# Swaps in a minibinder against Mu-like prophage protein gp16

The target is Mu-like prophage protein gp16 from Eubacteriales.

Target sequence: MPAPAKAKATAPQLRKLFCLARELGMDHEDLRGLAYNMAGVDGLSQLTRRDAMRLIDYLVDRSRKDYRPTAASRQQIYLIEKLAAELGWNDNPRRLAGFVRRTAGVAHMRWLDAAGAYRVIEGLKKMVERRKKNPVQQPVSEV

Starting binder: DLLSPFTPQELPQLRFALRMALIDQRRFGPEAGVAFLQGQFPSISREDAERLIRRQERERAAAAQ

This is the structural model for those sequences.
């Protein structure tokens, strides 16, 4: 016996999705694509109430006045932290901050833009590769 | 090939990211589109992001005909 279907998105939720999408310049295909990516459904009529709420929250966040369209993503920040850990910098956070300042011109990773994050990532990758070619090294604390 | 760095599993995510990049580009300019794509795929260069976005623009323009 199949489980009962989850409650479908309400008419007010769907109206809000269309309103938010219009504010952001999204057409119907763009909104359908978002629903597919975030909820796995092939059409807005298939959204559950919970998934419609998640889509609404996503679009509200993108419509905020302080939305930074060029900000570094969570994925970029995660990769920077991973590469710094591979270099052994996780016990000296000032070393990463110094590299970020030299490479991207910002004092703190939370202010990175995507272009700056890309440059930091590429620089860290090169450092990781160099250490693999010369594995004998002593931990050095620099500020 | 511009798509060769992406696995078949990544292609649906790439298509979604390109749709959103075009939205951001229309609202905030080409830097925002590139930034969105680089944010979703951290290894993609600026140049390759720009090429992917231009390709997506041409494909959408052709489909709208």

All structures and binding effects described here are computed, not measured.

## Step 1: Ile23Asp and Gly39Glu

Ile23Asp with Gly39Glu is predicted to diminish binding greatly, so the starting binder remains the working design. The variant has no reliable pose. In helix 1, Ile23 lies against target Met26 and Asp30, where another carboxylate could be repelled. In helix 2, the backbone of Gly39 hydrogen-bonds to target Ser73, an approach that may leave little room for a side chain.

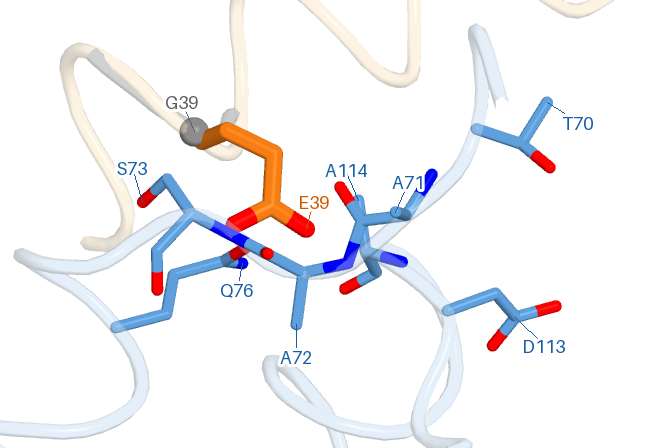
Gly39Glu, laid onto the earlier pose near target Ser73 and Gln76, with the old residue gray, the new one orange and target residues blue. Each close-up shows one of several predicted models, with close polar atoms joined by dashes; the discussion ignores those that don't recur across predictions.

## Step 2: Asp24Ile and Ala32Arg

With Asp24Ile and Ala32Arg, predicted binding is much weaker, and the pair is dropped. Isoleucine cannot keep Asp24's salt bridge to target Arg62 or its hydrogen bond to Tyr67. Arg32 trades alanine's packing on target Pro69 for hydrogen bonds to the Lys65 and Tyr67 backbone, but sits near the like-charged Arg68. The binder shifts, losing its contacts with target Gly25, Thr70 and Ser73.

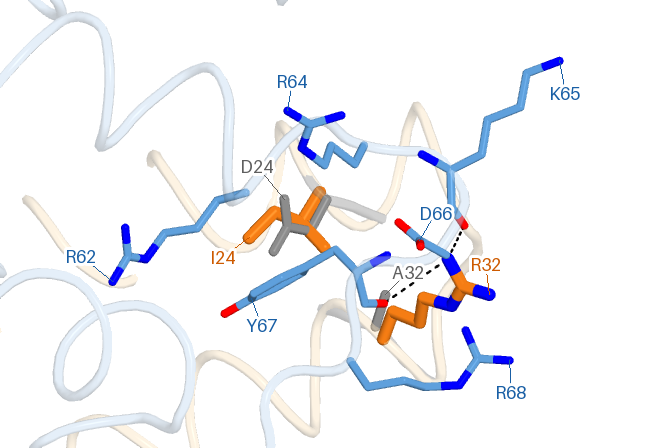
Asp24Ile and Ala32Arg near target Arg62, Lys65, Tyr67 and Arg68, with the old binder laid onto the new pose.

## Step 3: Asp24Trp and Gly39His

The variant carrying Asp24Trp and Gly39His is far less likely to bind, by the model, and is set aside. It cannot be placed with confidence. Tryptophan removes the charge that pairs with target Arg62, while histidine adds a ring where the binder's backbone meets target Ser73. Either could be responsible.

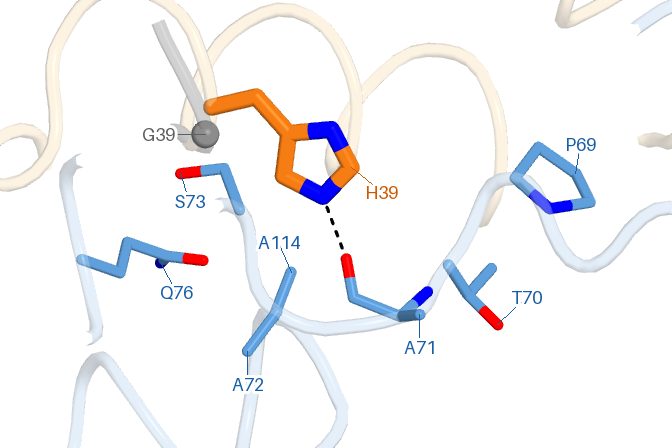
Gly39His beside target Thr70, Ser73 and Gln76.

## Step 4: Phe36Ile and Ile44Leu

Phe36Ile with Ile44Leu is predicted to boost binding greatly, and this becomes the working design. Position 36, in helix 2, only grazes target Tyr58 and Arg62, with isoleucine also brushing Tyr67. Loop position 44 skims target Tyr118 before and after.

The clearer changes are in helix 1. Binder Arg15 now packs on target Asn37, and binder Phe16 gives up Gly33 but gains Met38 and Leu55. The swaps may act indirectly, letting that helix settle better against the target.

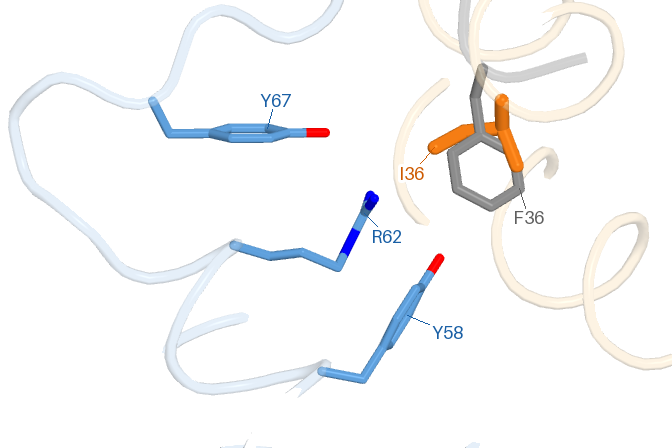
Phe36Ile near target Tyr58, Arg62 and Tyr67.

## Step 5: Ile23Ala and Ser43Asn

Together, Ile23Ala and Ser43Asn are predicted to be strongly deleterious and are not kept. Asn43 preserves the loop's hydrogen bond to target Lys125, but Ala23 is too short to cover target Met26 and hardly reaches Asp30. Binder Arg15 and Phe16 also lose packing. The missing nonpolar bulk at 23 is the likelier cause, though it is not tested alone.

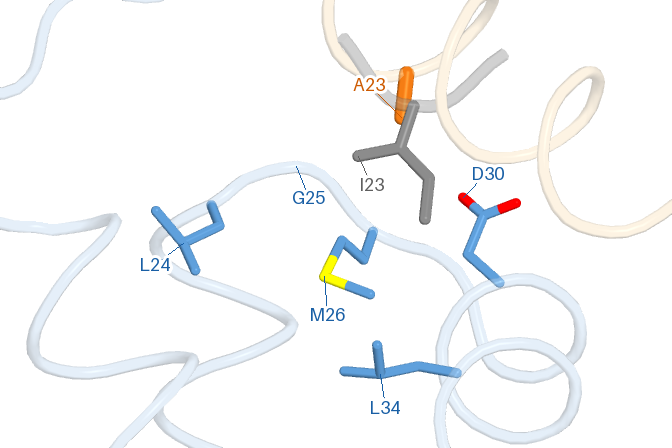
Ile23Ala beside target Met26 and Asp30.

## Step 6: Arg19Lys and Gln38His

Predicted binding falls sharply with Arg19Lys and Gln38His, leaving the working design unchanged. No dependable pose emerges. Arg19 normally salt-bridges to target Asp30 and lies across Gly33 and Leu34, and lysine keeps the charge without the broad, flat tip. Gln38 has a backbone hydrogen bond to target Gln76 and packs on Tyr118, a fit that a stiffer ring might disturb.

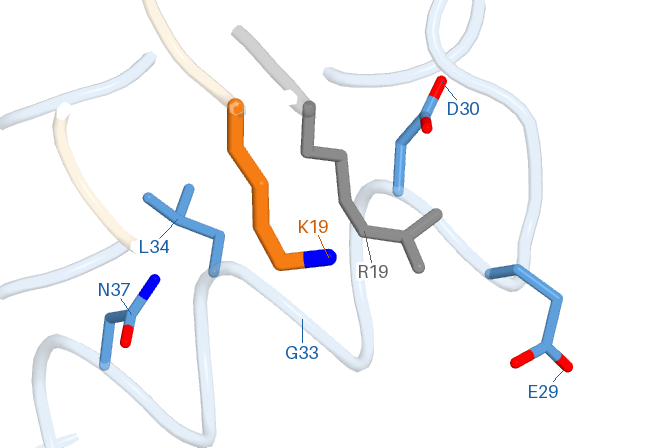
Arg19Lys near target Asp30, Gly33 and Leu34.

## Step 7: Phe28Gly and Arg60Asp

Phe28Gly plus Arg60Asp makes binding much less likely, by the model, and both are discarded. Glycine removes the ring that rests on target Tyr67 and Pro69. In helix 3, the salt bridge from Arg60 to target Asp30 disappears, and Asp60 finds no lasting partner, plausibly because this patch is acidic. The binder adopts a different pose.

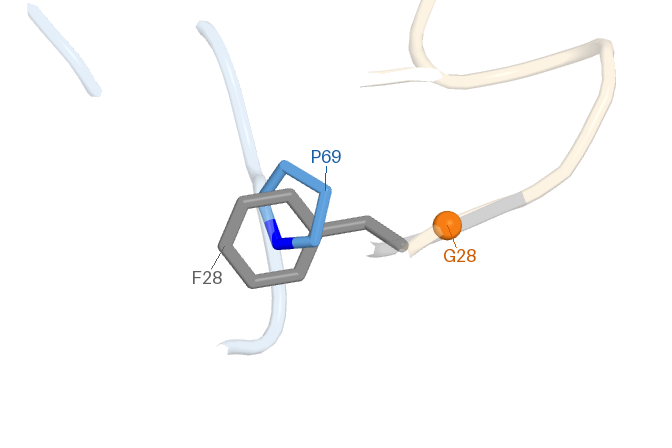
Phe28Gly near target Pro69, with the old binder laid onto the new pose.

## Step 8: Arg27Ala and Ile36Phe

Arg27Ala and Ile36Phe are predicted to diminish binding, so the working design stands. Alanine retains only a trace of Arg27's packing on target Leu24. With phenylalanine back at 36, the light touch on target Tyr67 goes, as do the helix 1 contacts with target Asn37, Met38 and Leu55 gained in step 4. This suggests that Ile36 helps seat helix 1, although Arg27Ala may share the blame.

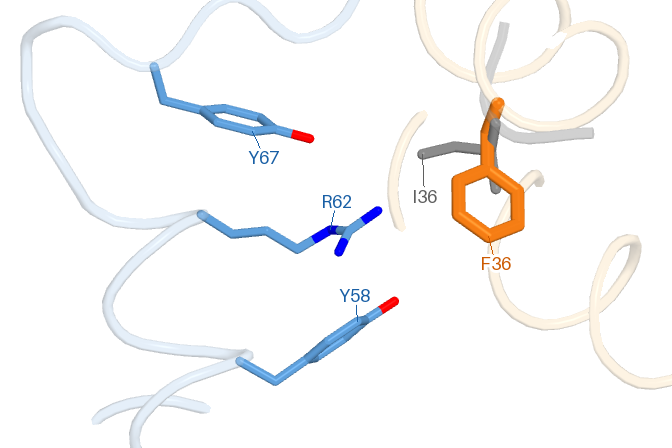
Ile36Phe near target Tyr58, Arg62 and Tyr67.

## Step 9: Ala32Arg and Leu44Ile

Predicted binding is weaker with Ala32Arg and Leu44Ile, and neither is carried forward. Where alanine brushes target Pro69 and Thr70, arginine packs on Tyr67 and hydrogen-bonds to the backbone of Arg62, Arg64 and Lys65. Ile44 loses leucine's faint contact with target Tyr118. Both variants with Arg32 change pose, so its new bonds may come at the expense of the wider fit.

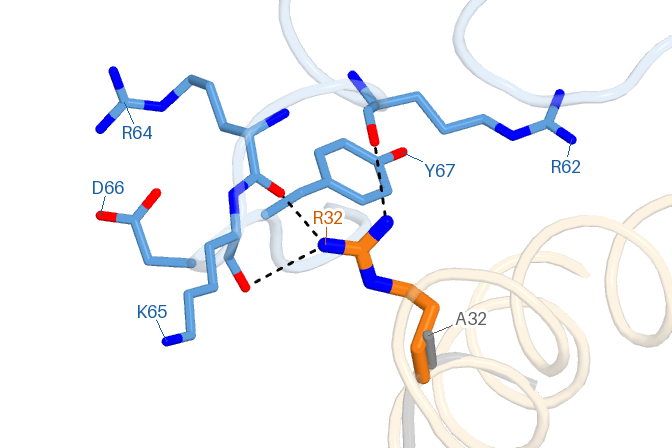
Ala32Arg near target Arg62, Arg64, Lys65 and Tyr67, with the old binder laid onto the new pose.

## Step 10: Asp24Glu and Arg27Glu

The combination of Asp24Glu and Arg27Glu is predicted to be highly deleterious and is dropped. Its pose is uncertain. Glu24 keeps the negative charge, but its extra carbon may spoil the geometry with target Arg62 and Tyr67. Glu27 reverses a charge and shortens the side chain lying on target Leu24. The two effects cannot be separated.

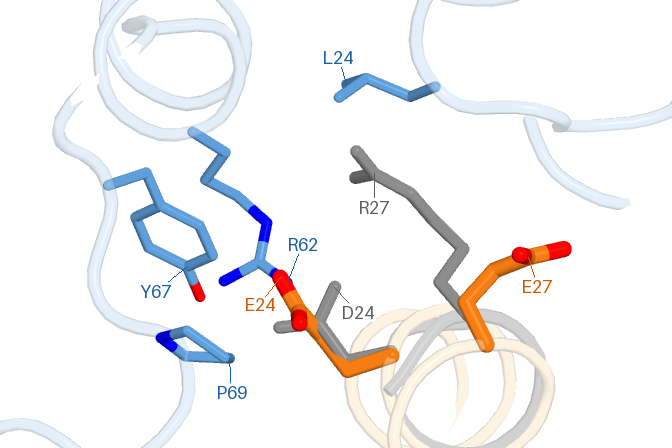
Asp24Glu and Arg27Glu, laid onto the earlier pose near target Leu24, Arg62 and Tyr67.

## Step 11: Arg19Lys and Met20Gln

With Arg19Lys and Met20Gln, the binder is less likely to bind, by the model, and the working design is retained. Lys19 only grazes target Asp30, losing arginine's salt bridge and packing. Gln20 still meets target Arg62 but leaves Leu34 and Tyr58, which probably suit methionine's nonpolar chain better. Nearby, binder Arg15 loses target Asn37 and binder Phe16 loses Leu55.

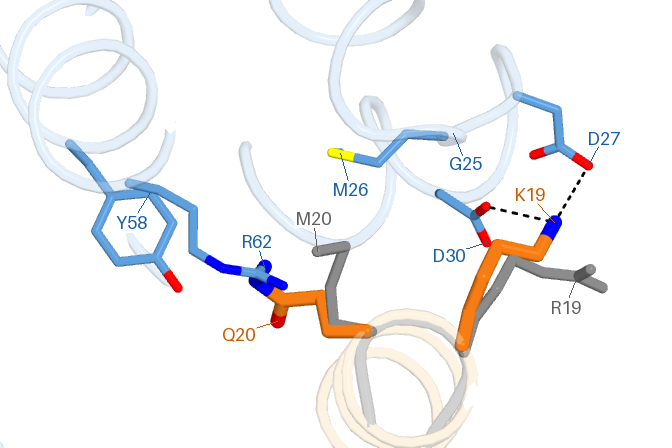
Arg19Lys and Met20Gln near target Asp30, Tyr58 and Arg62, with the old binder laid onto the new pose.

## Step 12: Pro12Lys and Ala35Tyr

Pro12Lys with Ala35Tyr gives far weaker predicted binding and is not adopted. The model settles on no convincing pose. Pro12, in helix 1, has only a glancing contact with target Asn37. Ala35, in helix 2, sits directly against target Thr70, where a tyrosine could be too large, though a cost from lysine cannot be excluded.

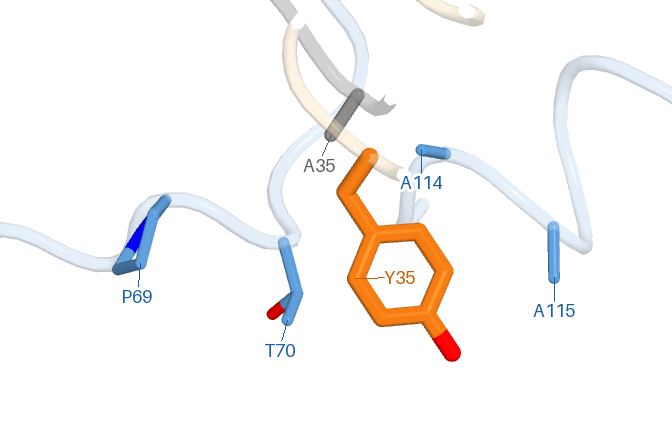
Ala35Tyr beside target Pro69, Thr70 and Ala114.

## Step 13: Ala35Pro and Arg60Asp

Ala35Pro and Arg60Asp are predicted to diminish binding severely, and both are left behind. Again there is no trustworthy pose. Proline lacks a backbone amide hydrogen and may distort helix 2 where it meets target Thr70. Aspartate at 60 replaces the salt-bridge partner of target Asp30 with a like charge.

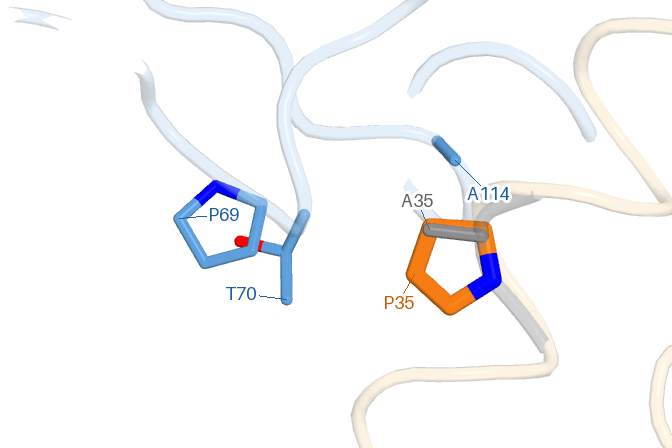
Ala35Pro, laid onto the earlier pose near target Pro69 and Thr70.

## Step 14: Pro12Thr and Arg19Tyr

Pro12Thr with Arg19Tyr is predicted to be beneficial, and the variant becomes the working design. Thr12 packs on target Asn37, which proline only brushed. Tyr19 gives up the salt bridge to target Asp30 but still covers Asp30, Gly33 and Leu34, and adds packing and a hydrogen bond to Glu29. Binder Asp24 also gains packing on target Tyr67, and binder Arg60 on Glu29.

Neither swap is isolated. Still, the lysine and tyrosine variants together suggest that a broad side chain over target Gly33 matters more at 19 than positive charge.

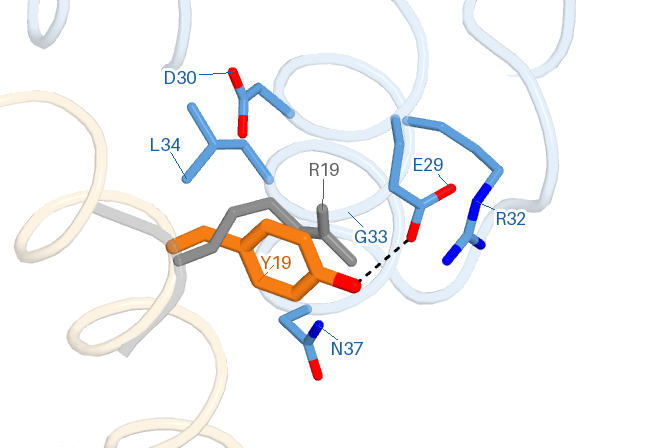
Arg19Tyr near target Glu29, Asp30, Gly33 and Leu34.

## Step 15: Phe16Leu and Tyr19Asn

Predicted binding is much weaker after Phe16Leu and Tyr19Asn, so both are rejected. Phe16 spans target Leu34, Asn37, Met38 and Tyr58, whereas leucine keeps only Asn37. Asn19 loses the hydrogen bond to target Glu29 and merely skims the helix beneath it. Binder Thr12 also comes off target Asn37. The smaller side chains appear unable to fill the space of the rings.

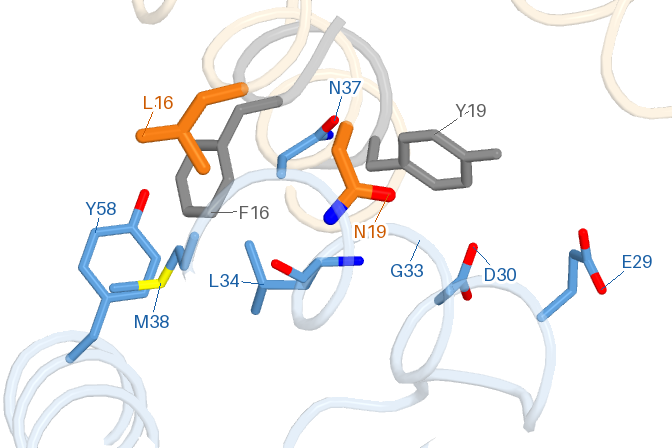
Phe16Leu and Tyr19Asn near target Glu29, Leu34, Asn37, Met38 and Tyr58.

## Step 16: Ser45Glu and Arg60Thr

Ser45Glu plus Arg60Thr is predicted to be strongly deleterious, and the working design stays. In the loop, Glu45 packs on target Tyr118, which serine hardly reaches. Thr60, however, keeps neither arginine's salt bridges to target Asp27 and Asp30 nor its packing on Glu29. Binder Tyr19 loses Glu29 too, and Thr12 loses target Asn37. These losses seem to outweigh the new packing.

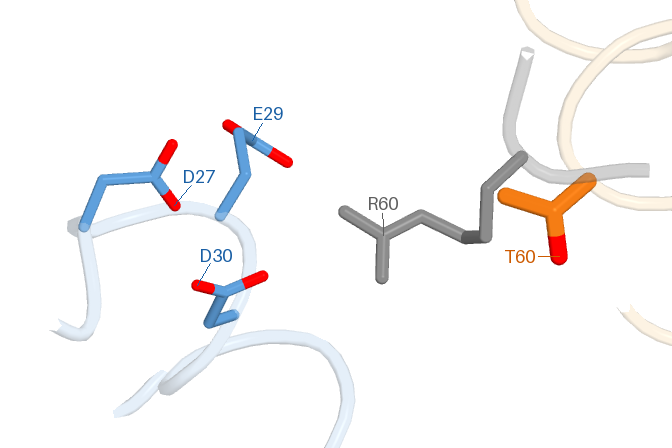
Arg60Thr near target Asp27, Glu29 and Asp30.

## Step 17: Phe16Leu and Phe28Trp

The model finds a binder with Phe16Leu and Phe28Trp far less likely to bind, and the pair is not kept. No pose is well supported. Leucine may again underfill the patch around target Leu34, Met38 and Tyr58, while tryptophan may not fit where Phe28 meets target Tyr67 and Pro69.

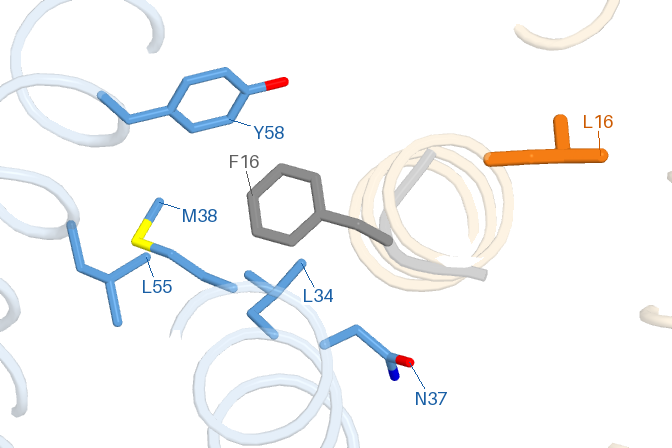
Phe16Leu, laid onto the earlier pose near target Leu34, Asn37, Met38 and Tyr58.

## The resulting design

The best design is the one from step 14, carrying Pro12Thr, Arg19Tyr, Phe36Ile and Ile44Leu. Its predicted binding is much stronger than that of the starting binder, and its interface is modelled with confidence.

Final binder: DLLSPFTPQELTQLRFALYMALIDQRRFGPEAGVAILQGQFPSLSREDAERLIRRQERERAAAAQ

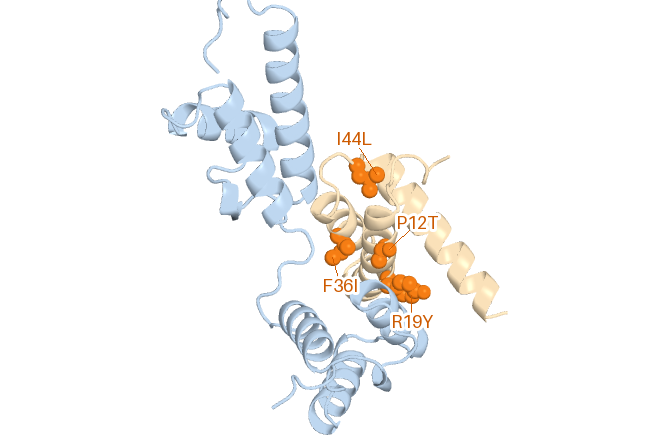
The whole final complex, with the target pale blue, the binder pale orange and the side chains that differ from the start as orange spheres.

## What the predictions favor

Because every step pairs two swaps, preferences at single positions are inferences. Binder helix 1 carries most of the interface. The predictions favor nonpolar bulk at Phe16, Met20 and Ile23, over target Met26, Leu34, Met38 and Tyr58, and a broad side chain at 19, with tyrosine reaching target Glu29. Binder Thr12 and Arg15 meet target Asn37, Arg27 rests on Leu24, and the short, acidic Asp24 and aromatic Phe28 hold the Tyr67 loop.

Target Asp27, Glu29 and Asp30 favor positive partners, supplied by binder Arg60 and, at Asp30, Arg26. Helix 2 appears to need small residues at 32, 35 and 39 to lie close to target Pro69, Thr70 and Ser73. Ile36 and Leu44 are favored together despite little direct contact, while binder Gln38, Pro42 and Ser43 extend the interface to target Tyr118, Leu79 and Lys125, respectively.

The predictions argue against shrinking the packing residues of helix 1, placing acids beside target Asp30, and putting bulk or proline on the close-fitting face of helix 2.